User: What chemical problem does this site on the universal stress protein from Anaerolineae pose?

Advisor: It combines a strand's backbone hydrogen-bonding groups with greasy side chains and nearby charges. A binder has to cover the nonpolar surface without leaving polar groups unpartnered. All structures and binding outcomes here are a model's predictions, not measurements.

User: Here are the sequences.

Target: MIKKILVSLDGSQLAEKALPYAQLLAQKFEAELVLVRVLHLSSDFAGGIPGIGIVREQVIRERVEAKSYLDRVLLQLRSMRLSAHAIIMDVHPTAEAIVDLAAEEAVDLIVISTHGRSGLSRWIYGSVASKVLQYAPCPVFLVRASESAKRFAV

Starting 70-residue minibinder, the first baseline: MTEAAYNALKAAGFDPDPAGSAKKSNGDEVYLEILDEAEVDEDGIVFLPLVLDGFEFYFVPKLPEEEEEQ

Computed backbone of the complex, before any changes:
């Protein structure tokens, strides 16, 4: 049974296009949504940098922005009577963090958005999406970010 | 629908129809309409175009990984 659905939200407009689709799935299957944000600034600062005040301040700002965004999304989901919680991660590589979290939370589906062309087998997706598709412990529902939601939002 | 796509949907807990429809068999009827034949990329990843309630998805089954935890 599908009881838990993971949505990866990286703060981009691309990732946000997956959210309406994940909401529909959670509604239809009466599943809980797990909203995941993996902070990308941590990967840019790999290695222990001494005197990390500037780097630390940027990471703190990124985390505050992520929390604020996720809190707004959670409030919206609650107003629709959907069960949801959010997880902010600072673990790398990003794809491994998502795959490991999906296994740890016993996630049944992962919903992600990516670039793609209609009717073609060539998918344009970054290294994170590629790794998630290869290693996910569960099926993935892909949302084509370019136009799919608009065609079905009637 | 290819046998691979059908088996993948069954493994994910759906109840696929060989005529190209699938639904989840959890006590509620959820209709997943299969739009077209599955696409397979160069890594063997399967992309099955589905529609649920007017929303188009690409269902990507878990890759068959020889369960090498041993």

What does Asp28Asn/Phe59Leu do to the binder?

Advisor: It is predicted to be helpful and becomes the baseline. Asp28, in the binder's third strand, lies near the target's Glu30, so neutral Asn plausibly relieves repulsion. In the sixth strand, which pairs with the target's backbone, Leu59 keeps Phe59's contact with target Phe141 but gives up Pro139, which binder Ala12 now reaches. Either mutation could carry the gain.

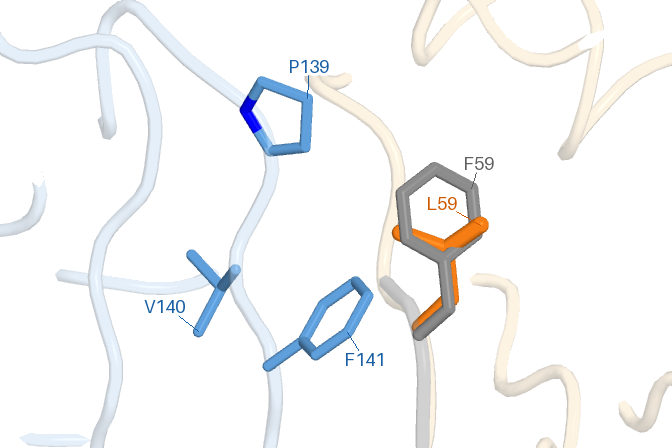
Phe59Leu beside target Pro139 and Phe141, with the old side chain gray, the new one orange and target residues blue. In every panel, a dashed line is a polar contact in that particular model; the discussion ignores those that don't recur across predictions.

User: What about Phe47Met/Phe55Ile/Leu59Val?

Advisor: That ranks far lower, so the baseline stands. In the fifth strand, Met47 keeps the target's Trp123 and Leu142 but loses Tyr125 and Leu133. In the sixth, Ile55 loses target Pro20, while Val59 still meets Phe141. Removing two broad rings probably leaves nonpolar surface uncovered.

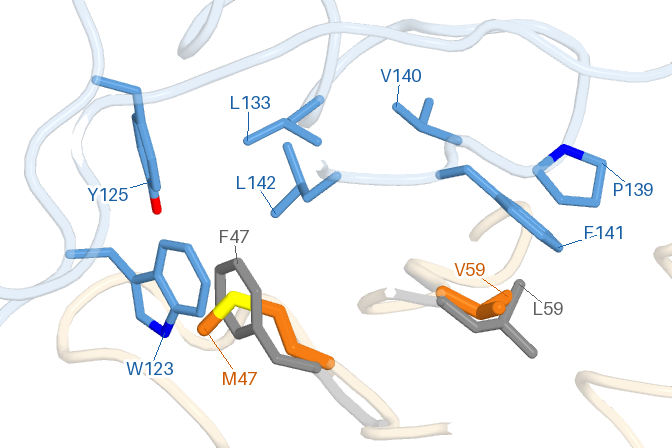
Phe47Met and Leu59Val with target Trp123, Tyr125, Leu133 and Phe141.

User: And Asn28Tyr/Leu32Trp/Tyr58Phe?

Advisor: The trio is predicted to diminish binding and is dropped. Tyr28 finds no lasting partner, and binder Asn26 loses its hydrogen bond to the target's Ile2 backbone. Yet third-strand Trp32 adds target Leu25 and Phe29 to Phe141, and sixth-strand Phe58 adds Arg144 to Trp123, so wider contact need not mean a better fit.

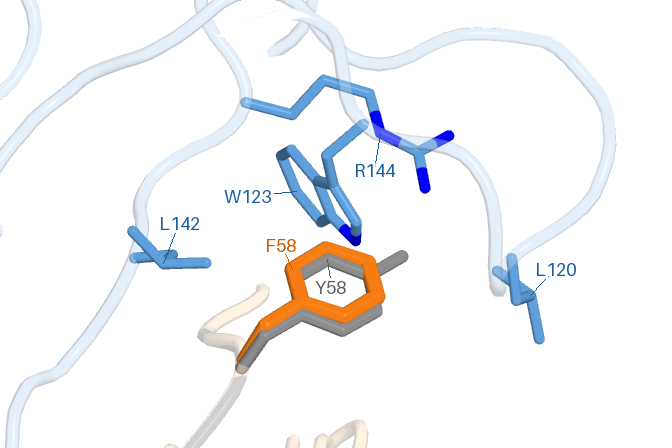
Tyr58Phe near target Trp123, Leu142 and Arg144.

User: How does Lys24Met/Leu52Ile fare?

Advisor: It ranks higher, and both mutations carry forward. Second-strand Lys24 lies against the target's Met1, Ile2 and Phe29, whereas Met24 settles on Lys28 and Phe29. An uncharged chain may better suit that ring and the hydrocarbon stem of Lys28. Binder Asn26 shifts its hydrogen bond to the Lys28 backbone, and fifth-strand Ile52 keeps target Leu24 but leaves Lys28.

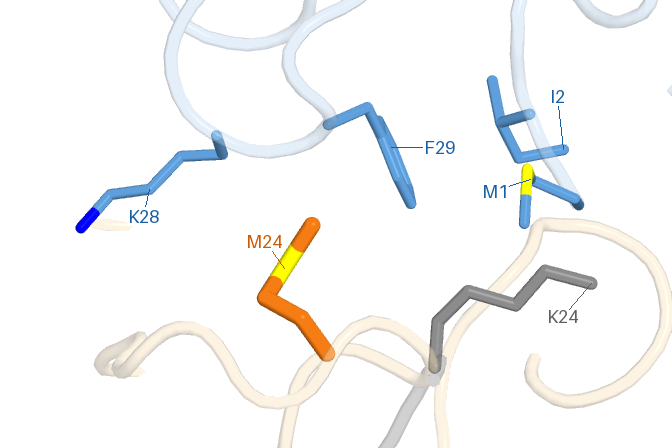
Lys24Met among target Met1, Ile2, Lys28 and Phe29.

User: What happens with Glu37Pro/Phe55Val?

Advisor: The pair is predicted to be harmful and is set aside. Loop position 37 makes no consistent contact either way. Val55 keeps the target's Tyr21 and Leu24 but, like Ile55, misses Pro20, suggesting that this helical patch needs the reach of Phe.

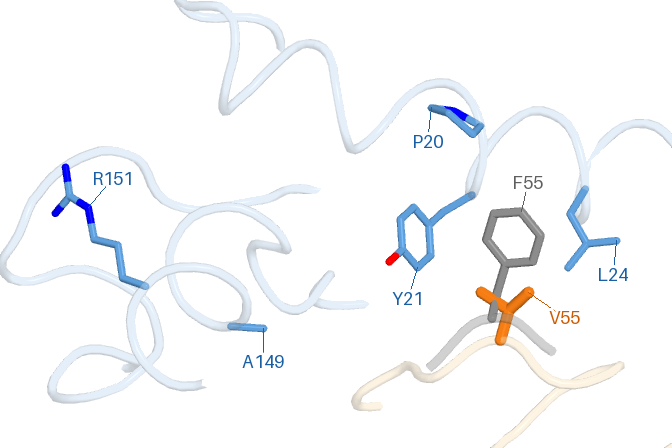
Phe55Val facing target Pro20, Tyr21 and Leu24.

User: What is the outcome for Asn26Leu/Ile52Met?

Advisor: Predicted binding diminishes sharply, leaving the baseline unchanged. The loop residue Asn26 hydrogen-bonds to the target's backbone at Lys28 and Phe29, which a Leu side chain cannot do. Binder Met24 also loses both those residues. Met52 adds target Leu25, evidently without compensating.

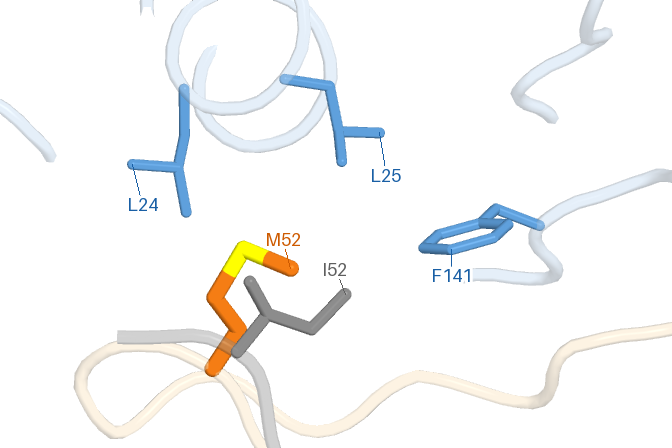
Ile52Met near target Leu24, Leu25 and Phe141.

User: How about Met24Leu/Tyr58Leu/Pro61Thr?

Advisor: This set is predicted to boost binding and becomes the baseline. Binder Leu24 retains the target's Lys28 and Phe29. Leu58 gives up Arg117 and Arg144 but keeps Trp123 and the backbone hydrogen bond to Leu142, so a ring seems unnecessary there. Further along that strand, Thr61 rests against target Pro139, which Pro61 only grazes. No mutation can be credited alone.

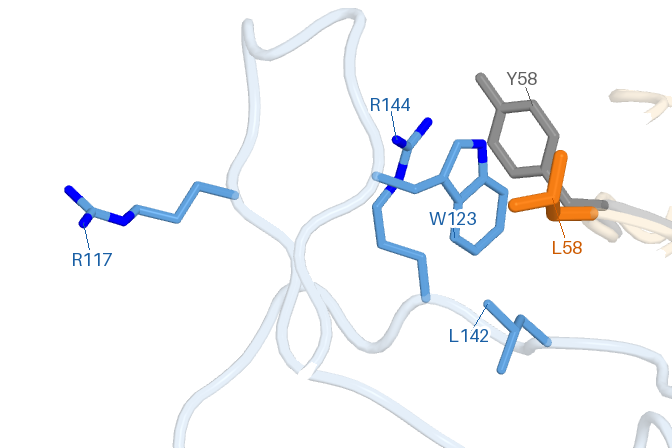
Tyr58Leu with target Arg117, Trp123, Leu142 and Arg144.

User: Where does Gly13Phe/Asp53Tyr/Phe57Tyr rank?

Advisor: Much lower, and it is discarded. Loop residue Phe13 gains target contacts, including Ile2 and Leu109, but Tyr53, in another loop, forfeits Asp53's salt bridge to Lys28. Sixth-strand Tyr57 hydrogen-bonds to the target's Tyr21 backbone while losing Leu24 and Val143. Its hydroxyl may sit poorly in this greasy hollow.

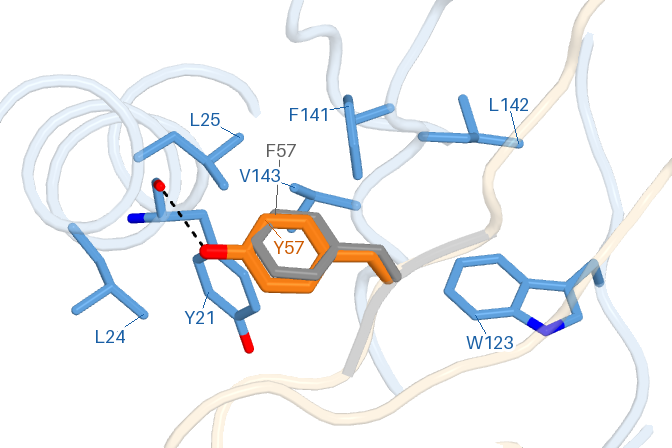
Phe57Tyr among target Tyr21, Leu24, Leu25, Phe141 and Val143.

User: What does Leu24Glu/Glu56Ile do?

Advisor: It is predicted to be very harmful, so the baseline stays. Glu24 leaves the target's Lys28 and Phe29, and binder Asn26 loses its hydrogen bonds to them. Sixth-strand Glu56 lies against target Trp123 and forms a salt bridge with Arg144, whereas Ile56 only skims the surface. Both positions seem to get the opposite of the chemistry they need.

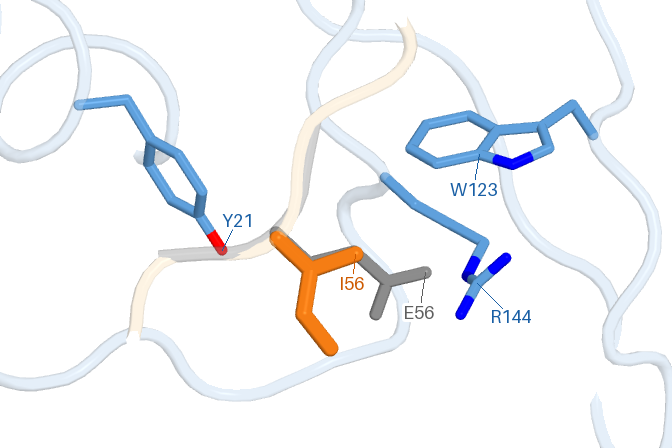
Glu56Ile near target Tyr21, Trp123 and Arg144.

User: And Val60Thr/Thr61Pro?

Advisor: These sixth-strand mutations rank far lower and are not kept. Thr60 preserves Val60's contact with target Leu133 and its backbone pairing with Val140, even adding a hydrogen bond, while Pro61 slips away from Pro139. The contacts hardly explain so large a drop, though burying a hydroxyl or stiffening the strand's end could be costly.

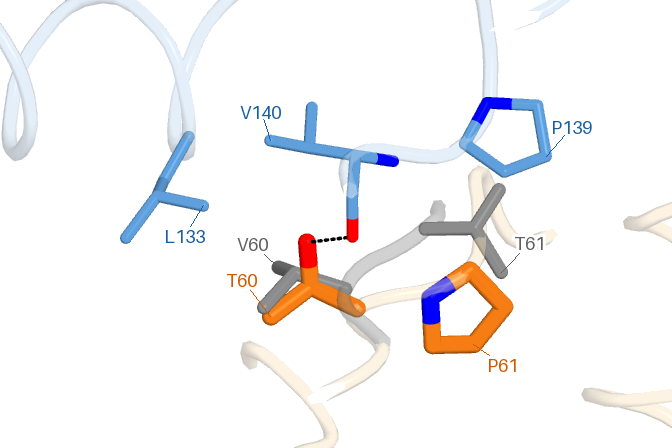
Val60Thr and Thr61Pro beside target Leu133, Pro139 and Val140.

User: What comes of Asn28Asp/Ile34Phe?

Advisor: Binding is predicted to diminish, and the baseline holds. Asp28 trades Asn28's hydrogen bond to the target's Lys28 backbone for a negative charge near Glu30. Third-strand position 34 stays clear of the target either way, so repulsion is the likelier cause, consistent with the first round.

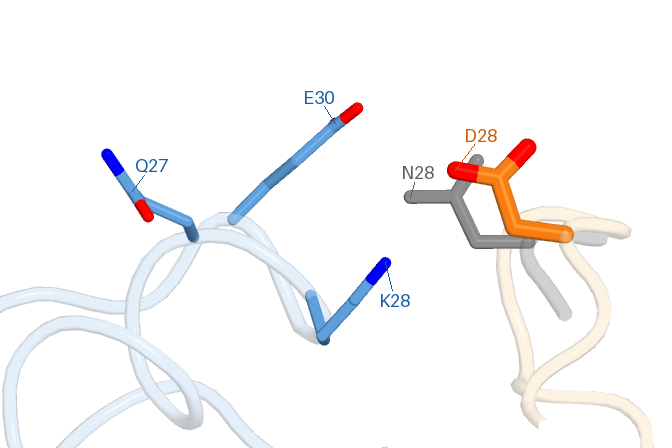
Asn28Asp near target Gln27, Lys28 and Glu30.

User: How does Ala12Phe/Leu59Tyr compare?

Advisor: It ranks lower and is dropped. In the binder's first helix, Phe12 extends Ala12's footprint on target Pro139 and Phe141 to Ile2, Phe29 and Leu109. Tyr59 also reaches Pro139, but binder Phe14 loses Phe141. The added rings may be crowding it out.

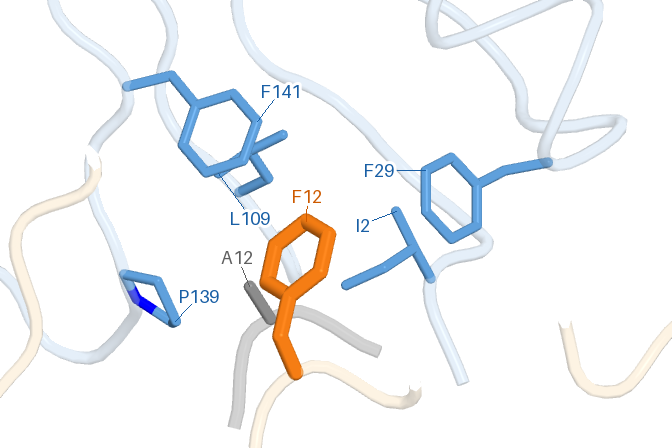
Ala12Phe among target Ile2, Phe29, Leu109, Pro139 and Phe141.

User: What about Ile52Met/Leu59Tyr?

Advisor: This pair is predicted to be strongly harmful, and neither mutation is adopted. Met52 presses against the target's Leu24, Leu25 and Phe141, which Ile52 only brushes, and Tyr59 adds Pro139. However, binder Ala12 and Phe14 both lose Phe141, and Ala12 loses Pro139 too, again suggesting crowding.

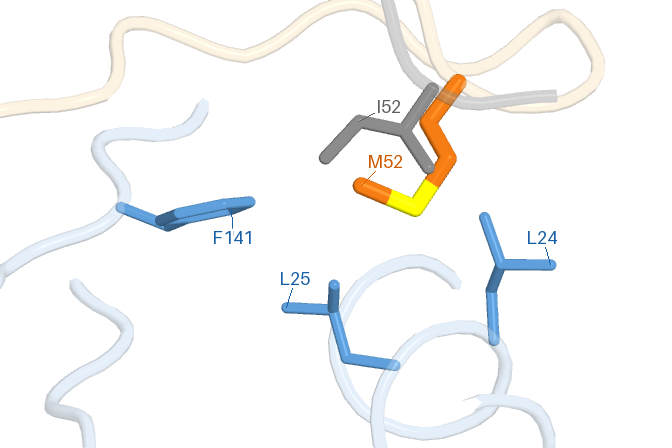
Ile52Met against target Leu24, Leu25 and Phe141.

User: What is predicted for Ala12Leu/Leu24Arg?

Advisor: It ranks well below the baseline, which remains. Leu12 adds target Ile2, but binder Phe14 loses Phe141, as it does alongside Phe12. Arg24 keeps target Phe29 and lets go of the like-charged Lys28, while both of binder Asn26's hydrogen bonds disappear. Bulk and charge could each contribute.

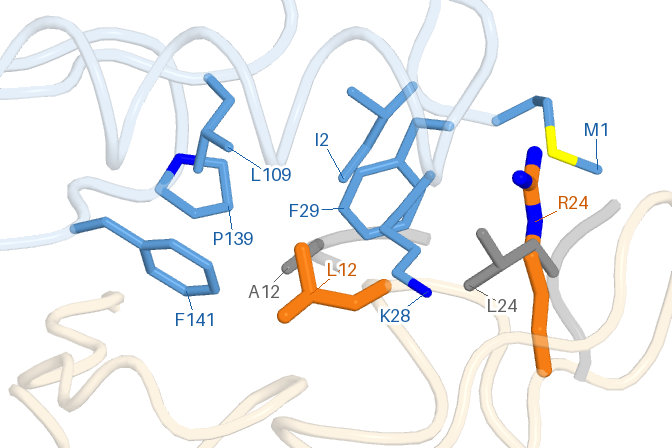
Ala12Leu and Leu24Arg with target Ile2, Lys28, Phe29, Pro139 and Phe141.

User: And Glu56Gln/Leu59Pro?

Advisor: These are predicted to diminish binding greatly and are left out. Gln56 is shaped like Glu but uncharged, and it loses the salt bridge to target Arg144 and most contact with Trp123. Pro59 still meets target Phe141, but proline lacks a backbone NH and may distort the pairing strand.

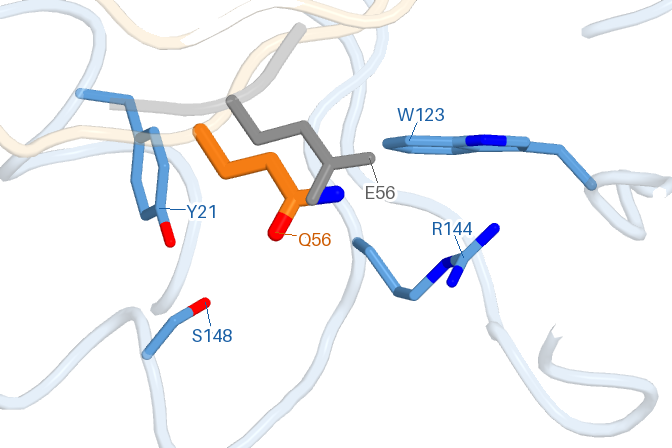
Glu56Gln near target Tyr21, Trp123 and Arg144.

User: How does Leu24Arg/Val30Ala/Glu56Arg do?

Advisor: The combination ranks lower, so the baseline is retained. Here Arg24 keeps the target's Lys28 and Phe29 and bonds to the Lys28 backbone, though binder Asn26 loses its own bond there. Third-strand Ala30 still touches Lys28. Arg56 abandons target Trp123 and Arg144 for Phe152, plausibly because like charges repel.

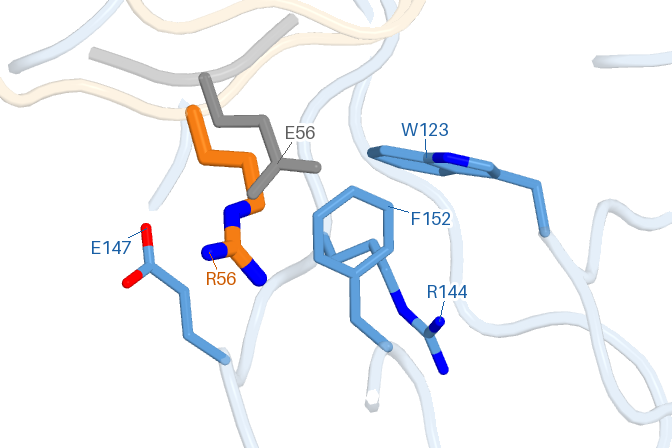
Glu56Arg with target Trp123, Arg144 and Phe152.

User: What does Glu29Ala/Phe57Leu do?

Advisor: It is predicted to be very harmful and is not carried forward. Third-strand position 29 has only glancing contact with target Lys28, before and after. Leu57 keeps target Tyr21 and Phe141 but loses Leu24, Leu25 and Val143, probably because it underfills the hollow.

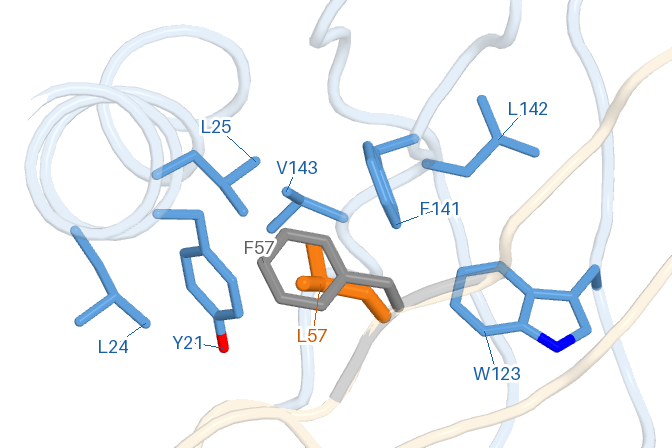
Phe57Leu among target Tyr21, Leu24, Leu25, Phe141 and Val143.

User: Which design ranks highest overall?

Advisor: The baseline from round seven, carrying Lys24Leu/Asp28Asn/Leu52Ile/Tyr58Leu/Phe59Leu/Pro61Thr. It ranks far higher than the start, and its interface is predicted with confidence.

Final sequence: MTEAAYNALKAAGFDPDPAGSAKLSNGNEVYLEILDEAEVDEDGIVFLPLVIDGFEFLLVTKLPEEEEEQ

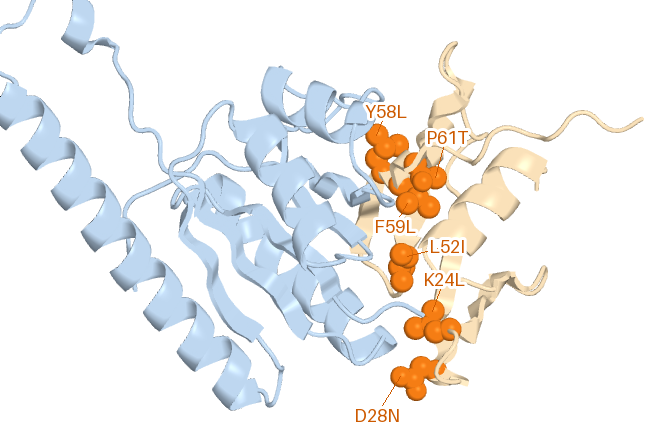
The whole final complex, with the target pale blue, the binder pale orange and side chains that differ from the start as orange spheres.

User: So what does this target want from a binder?

Advisor: Every round combines mutations, so individual preferences are inferred. The predictions favor a strand that pairs with the target's backbone, through binder Leu58 to Leu142 and Val60 to Val140, followed by Thr61 against Pro139. They favor Phe at binder positions 55 and 57, covering the target's helix around Tyr21 and Leu24, and probably at 47, beside Tyr125. Around target Phe141, modest side chains at binder Ala12, Ile52 and Leu59 seem to leave room for Phe14.

At the edges, they favor a nonpolar binder residue 24 against target Lys28 and Phe29, with Asn26 and Asn28 bonding to the backbone there. Acidic binder residues Asp53 and Glu56 suit target Lys28 and Arg144, respectively.

The predictions disfavor shrinking Phe55 or Phe57, crowding target Phe141, breaking either salt bridge, charging binder position 24 and placing an acid near target Glu30. They also disfavor a hydroxyl at binder position 57 or 60 and proline at 59 or 61.